# Mutations in a minibinder against a Burkholderiales pentapeptide repeat-containing protein

The target is a pentapeptide repeat-containing protein from Burkholderiales.

Target sequence: MSSQLIILAHDMWRKGAGGAPAGLVGQADSFAYAGLDLDLAQFAGSAFAGTSFAATSFKQAGWSACQFTGCNFTQCDFSGISVTGCTFVNCSFSESQFNAARLSGSTFTGCTWTGLSFDGGSWSQVDVLDCRGHRVTASNLRGQQVNFTGSHFEELEFSNAVINS

Starting binder sequence: NKAKYESLKIRLDIVLSNFQKFQQEKDDDDDDDDDDEEKEMIEYALELYSDEYLKLSIQIVRVLEESQ

Predicted complex (target, then binder):
């Protein structure tokens, strides 16, 4: 079963129409997705090249050891997501929220962040390298070993954030 | 409204492209070697994207009416 059908089966499962929860392990994906419920979805050791997700929910999902290259995430809900050991190269994130997200051991390189919120998040060993940001907000963000080398942000609004203390 | 219309148009293009792709896959999948689970998932995808197309079309019309 292709990565696309595995992902759609998860959406089907979430919506009570059968299907099965997705455990995407060691897969390669390059498809476009829209309007899916991918809450609780587990992506491990997988490579996404040119993949896009629009208007898709990833609440409480788990991404580990994945590589995203040239991917686009628009109007997504990443609330409570756990992202561990992942790399994002030349990806675009827009109009999305990462409330209560846990990011660890992960790198964003050359990415664009537009209209994002990171409220209540926890970041550990996160590199944000050569990224561009516009309208990025966070309240109560806690982070250690966070590196923003080469990144430029406009309309950045962090409140009660404790980063690299 | 222009940015909202363009965002909806991008989603609509994704949805239409996916519908056409799964329709082709369904047509190619008339071979008797395919399992029933895959056929059911293709049918689910076609219904999913058909419904999403309708929803987005309605939203686009509403955005265009708000531009008047």
């Amino acid at each position: 079963m292709s990565s696309q059908l595995i992902i759609l089966a998860h959406d089907m499962w979430r919506k009570g129409a059968g299907g099965a929860p997705a455990g995407l392990v060691g897969q390669a994906d390059s498809f476009a997705y829209a309007g899916l419920d991918l809450d609780l979805a587990q992506f491990a050791g997988s490579a996404f090249a040119g993949t896009s997700f629009a208007a898709t929910s990833f609440k409480q999902a788990g991404w580990s050891a994945c590589q995203f290259t040239g991917c686009n995430f628009t109007q997504c809900d990443f609330s409570g997501i756990s992202v561990t050991g992942c790399t994002f190269v030349n990806c675009s994130f827009s109009e999305s929220q990462f409330n209560a997200a846990r990011l660890s051991g992960s790198t964003f390189t050359g990415c664009t962040w537009t209209g994002l919120s990171f409220d209540g998040g926890s970041w550990s060993q996160v590199d944000v390298l050569d990224c561009r940001g516009h309208r990025v907000t966070a309240s109560n963000l806690r982070g250690q070993q966070v590196n923003f080398t080469g990144s430029h942000f406009e309309e950045l609004e962090f409140s009660n954030a404790v980063i690299n203390s | 409204n222009k940015a909202k219309y363009e965002s909806l148009k991008i989603r609509l293009d994704i949805v239409l492209s996916n519908f056409q792709k799964f329709q082709q896959e369904k047509d190619d999948d008339d071979d008797d070697d395919d399992d029933d689970e895959e056929k059911e998932m293709i049918e689910y995808a076609l219904e999913l994207y058909s419904d999403e197309y309708l929803k987005l079309s309605i939203q686009i019309v509403r955005v265009l009416e708000e531009s008047q």

All structures and changes in binding described here are computed predictions, not measurements.

## The binder's helices and connecting loop

The K21Y mutation, in the binder's first helix, leaves computed binding about level with the starting design, which stays the template, the best design so far and the basis of the next variant. Neither sequence can be placed reliably on the target, so there are no contacts to compare.

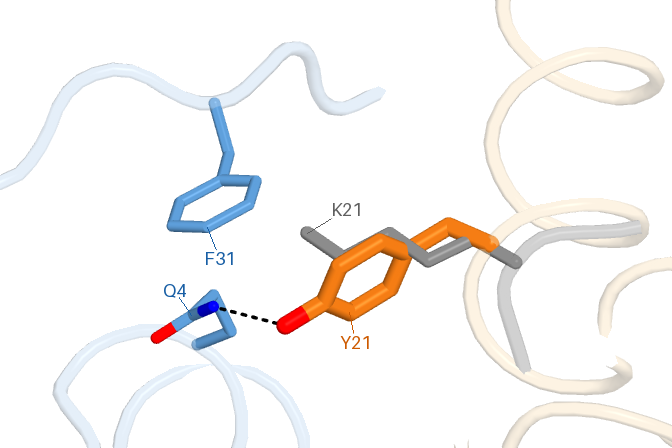
Binder mutation K21Y, with the old side chain in gray, the new one in orange and target residues Q4 and F31 in blue. These views use one predicted model apiece and draw its polar contacts as dashes; the text counts only contacts that most of the models share.

With S7V+F22L, also in the first helix, computed binding goes down. The binder's placement is still uncertain, so contacts cannot explain the decline or assign it to either mutation.

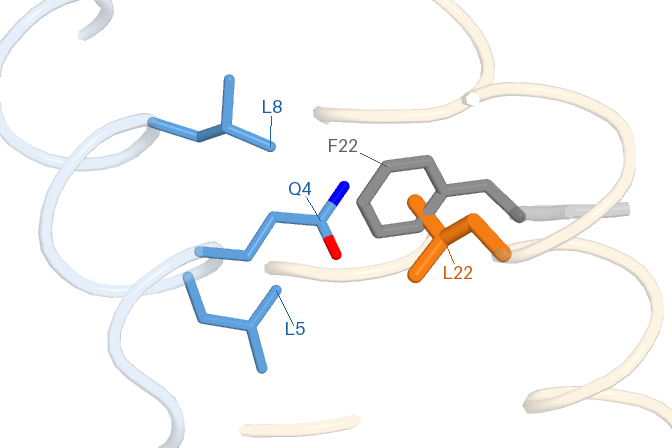
Binder mutation F22L with target residues Q4, L5 and L8.

E52Q, in the second helix, sends computed binding sharply up. The binder now takes a well-defined position, with Q52 hydrogen bonding to the backbone of target A34 and G35, where a strand runs into a loop. Glutamine is close to glutamate in size but is neutral and can donate hydrogen bonds, which probably suits this exposed backbone. This variant becomes the template.

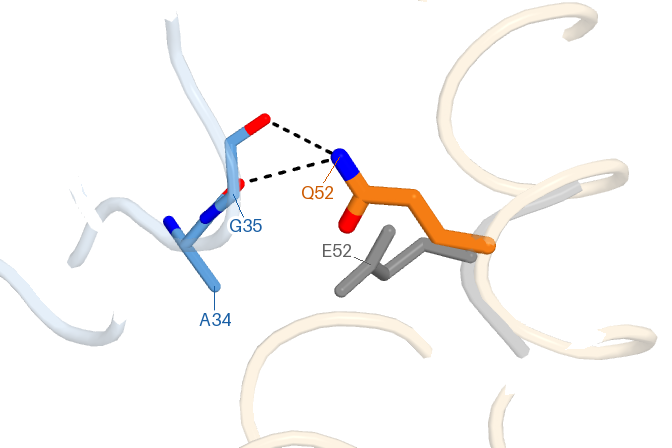
Binder mutation E52Q with target residues A34 and G35.

Computed binding is essentially unchanged by E6D. Neither side chain at this first-helix position has a lasting contact with the target, so shortening it while keeping the charge appears to matter little. The template keeps E6.

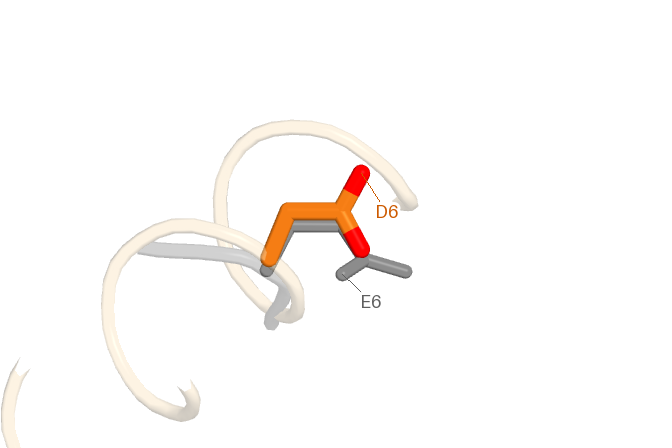
Binder mutation E6D, with no target residue near enough to be drawn.

For E38K+Q52F, computed binding goes far down, and the binder no longer has a dependable placement. In the template, E38 rests against target L5 and Q52 bonds to the backbone of target A34 and G35. Phenylalanine cannot make those side-chain hydrogen bonds, a plausible cause, although the charge reversal at position 38 may also contribute.

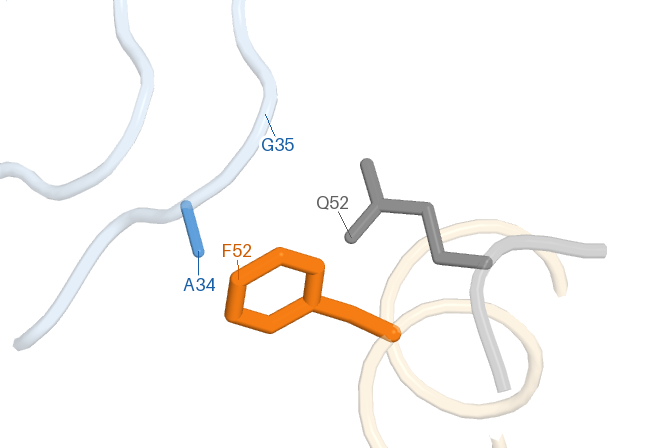
Binder mutation Q52F with target residues A34 and G35.

E40M+A45L, in the second helix, lowers computed binding steeply. Binder E40 lies against target M12 in the template and A45 just grazes target L8, whereas the variant's position is unresolved. Leucine may be too bulky for the space around alanine, but its effect cannot be separated from that of the methionine.

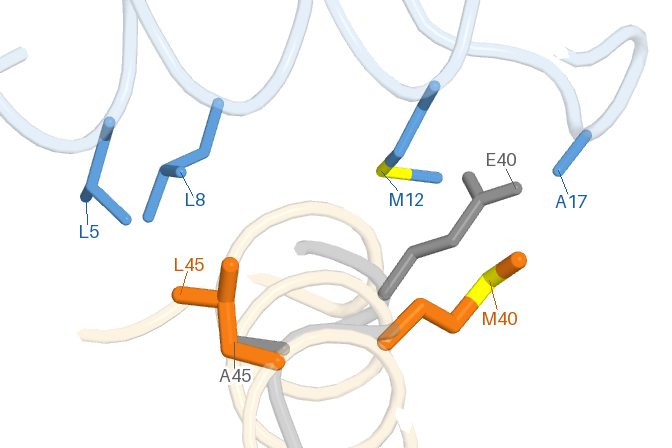
Binder mutations E40M+A45L with target residues L5, L8, M12 and A17.

D30A makes no appreciable difference to computed binding and is not retained. The position lies in the acidic loop between the binder's helices, where neither aspartate nor alanine engages the target consistently.

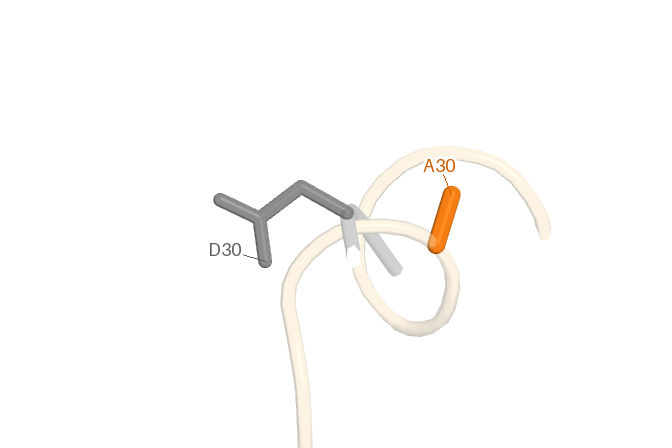
Binder mutation D30A, with no target residue close enough to appear.

## Around target L5 and L8

F22R+Y49L brings a large drop in computed binding. In the template, binder F22 sits against Q4, L5 and L8 on a target helix, and Y49 lightly touches target L8 and A34. The variant cannot be positioned with confidence. A charged arginine seems a poor partner for the target's leucines, though losing the ring at position 49 could also matter.

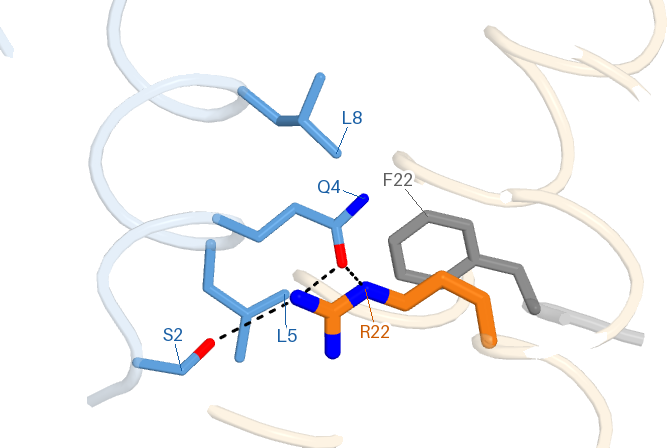
Binder mutation F22R with target residues S2, Q4, L5 and L8.

With M41I, in the second helix, computed binding goes up by a wide margin. Methionine contacts target L5, A9 and M12; isoleucine keeps L5 and A9, gives up M12 and adds M1 and L8. Binder E38 also gains contact with target M1. The compact, branched side chain probably fits this hydrophobic surface better than the long, flexible one. M41I joins E52Q in the template.

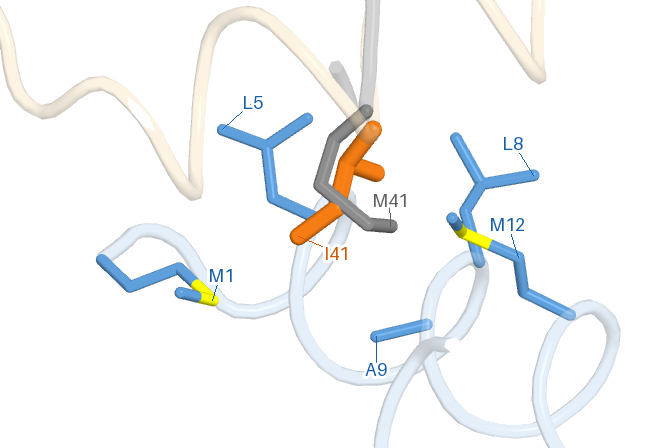
Binder mutation M41I with target residues M1, L5, L8, A9 and M12.

E37S+Y49F raises computed binding. Binder E37 leans on target M1, which the smaller serine only brushes, while position 49 moves from a marginal touch on target L8 to packing against it. Removing the tyrosine hydroxyl may let the ring settle against the leucine, but neither mutation is tested alone. Both are carried into the template.

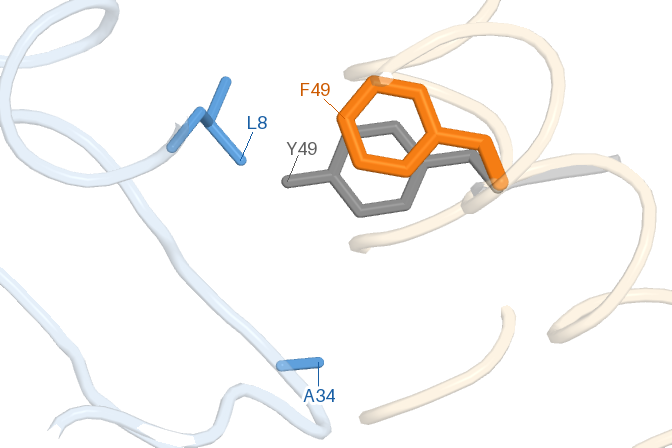
Binder mutation Y49F with target residues L8 and A34.

## The target strands near A34

Under R11I+Q52Y, computed binding falls a long way. Binder R11 lies against target A55, whereas isoleucine makes only glancing contact with target A34, A54, A55 and Q75. Y52 still covers target A34 and G35 but lacks the hydrogen bonds that glutamine makes to their backbone, and binder F22 loses contact with target Q4 and L5. The result is consistent with a preference for an amide over a ring at position 52, although Q52Y, like Q52F, comes with a second mutation.

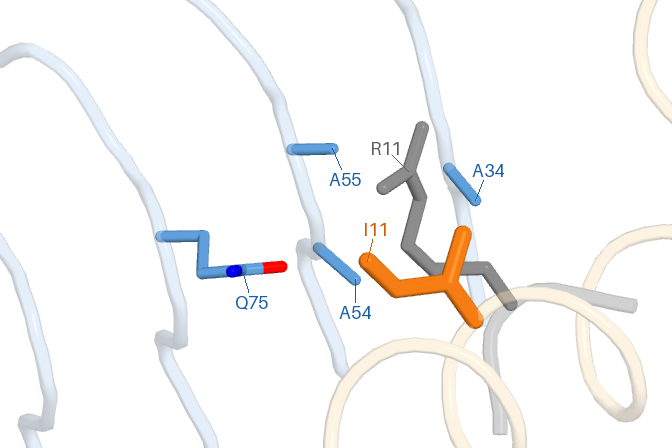
Binder mutation R11I with target residues A34, A54, A55 and Q75.

L48Y, in the second helix, takes computed binding sharply down. Leucine only skims target L8, D11, K15 and L36, while tyrosine presses against L8 and L36 and hydrogen bonds to the backbone of A34. The whole binder shifts, however. Its N18 and Y44 gain contact with target F31 and L8, respectively, but S7 loses its hydrogen bond to target Q75, R11 leaves target A55 and I14 leaves target A32. The larger side chain appears to gain local contacts at the expense of the first helix's hold on the target strands.

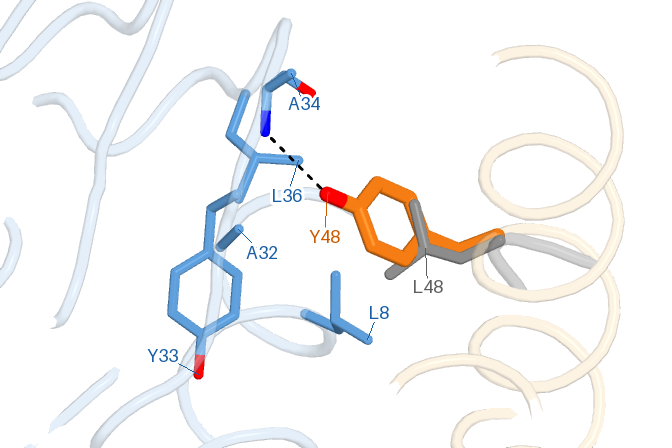
Binder mutation L48Y with target residues L8, A32, Y33, A34 and L36, the old binder superimposed on the new pose.

## Along the target from M1 to A17

Y44P causes a severe loss of computed binding. In the template, binder Y44 hydrogen bonds to target D11 and lies against D11, M12 and A17; with proline, no reliable arrangement of the complex emerges. Proline removes both ring and hydroxyl and, lacking a backbone NH, probably also disrupts the second helix.

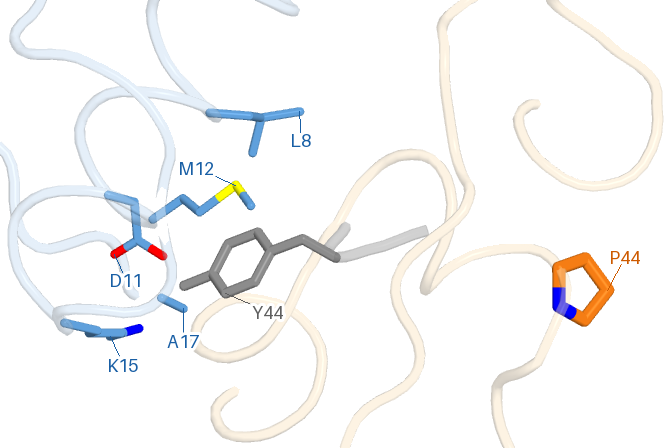
Binder mutation Y44P, superimposed on the earlier design's pose, with target residues L8, D11, M12, K15 and A17.

With Y44N at the same position, computed binding also goes far down. Asparagine retains contact with target M12 but not with D11 or A17. Elsewhere, binder K21 loses its hydrogen bond to target Q4, and I41 separates from target L8. A short polar side chain seems unable to span the surface that tyrosine covers.

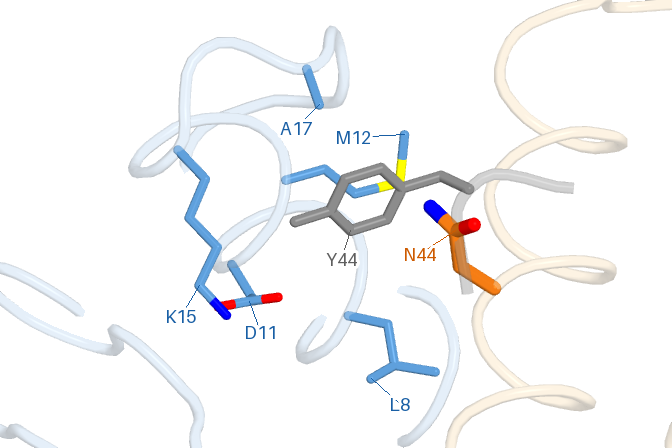
Binder mutation Y44N with target residues L8, D11, M12, K15 and A17.

E40R+I41P cuts computed binding heavily. The template's E40 touches target M12 and its I41 nestles among target M1, L5, L8 and A9, but the variant has no trustworthy placement. A proline at this closely packed helical position is a likely cause, although the neighboring charge reversal cannot be excluded.

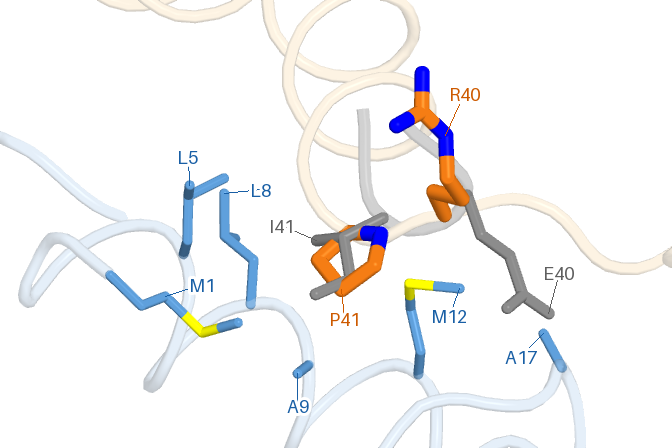
Binder mutations E40R+I41P with target residues M1, L5, L8, A9, M12 and A17.

After E38D, computed binding holds roughly steady. Glutamate reaches target M1 and L5, while the shorter aspartate reaches only L5, suggesting that this position's contact with M1 contributes little. The template keeps E38.

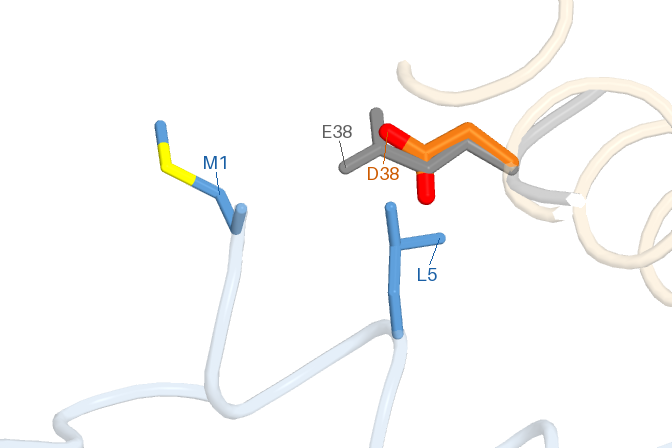
Binder mutation E38D with target residues M1 and L5.

F22L on its own leaves computed binding about the same, and the template is unchanged. Leucine touches target Q4, L5 and L8 more lightly than phenylalanine does. Binder Q52 loses its hydrogen bond to the backbone of target A34, while binder I42 gains a possibly compensating contact with target L5. This hints that S7V lies behind the decline with S7V+F22L, but the two variants have different templates.

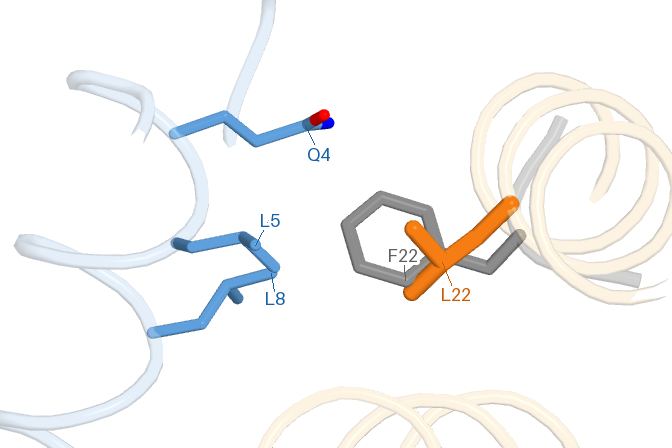
Binder mutation F22L with target residues Q4, L5 and L8.

With Y44R, computed binding goes down. Arginine stays against target M12 and A17 and hydrogen bonds to the A17 backbone, but despite its positive charge it does not take over tyrosine's interactions with target D11. Binder E38 gains a hydrogen bond to the backbone of target M1, I41 trades target L8 for M12, and E40 loses target M12. Arginine's reach may explain why it costs less than asparagine, while the missing D11 and L8 contacts may keep both below tyrosine.

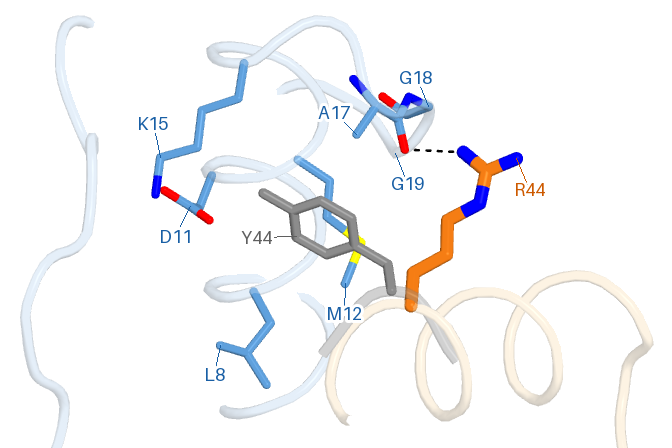
Binder mutation Y44R with target residues L8, D11, M12, K15, A17, G18 and G19.

## The interface as a whole

The best design is the last template, E37S+M41I+Y49F+E52Q. Its computed binding is far above that of the starting design, and its interface is predicted with confidence.

Final binder sequence: NKAKYESLKIRLDIVLSNFQKFQQEKDDDDDDDDDDSEKEIIEYALELFSDQYLKLSIQIVRVLEESQ

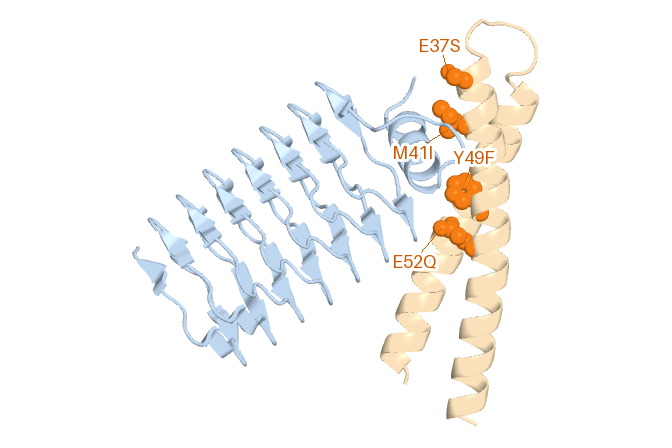
The final complex, with the target in pale blue, the binder in pale orange and the side chains that differ from the start as orange spheres.

The predictions favor a binder that covers the hydrophobic patch of target M1, L5, L8, A9 and M12 and makes hydrogen bonds around it. The clearest preferences lie on the binder's second helix. Isoleucine, branched and hydrophobic, is favored at position 41. Tyrosine is favored at 44, where it can lie against target M12 and A17 while bonding to D11. At 52, the neutral amide of glutamine suits the backbone of target A34 and G35. Phenylalanine at 49, against target L8, is supported only in combination with E37S, and position 38 accepts either acidic residue.

On the binder's first helix, position 22 faces the same patch and tolerates phenylalanine or leucine. In the modelled complex, S7, N18 and K21 hydrogen bond to target Q75, the A32 backbone and Q4, respectively, while R11 rests on target A55 and I14 on target A32, Y33 and A34. These contacts appear worth preserving, although their individual contributions are not established.

The predictions disfavor proline in the second helix, replacements for Y44 that give up target D11, and a bulky ring at 48 that displaces the binder. Aromatic residues at 52 and arginine at 22 also look unfavorable, on the weaker evidence of paired mutations. Overall, computed binding favors side chains that improve the local fit while leaving both helices seated on the target.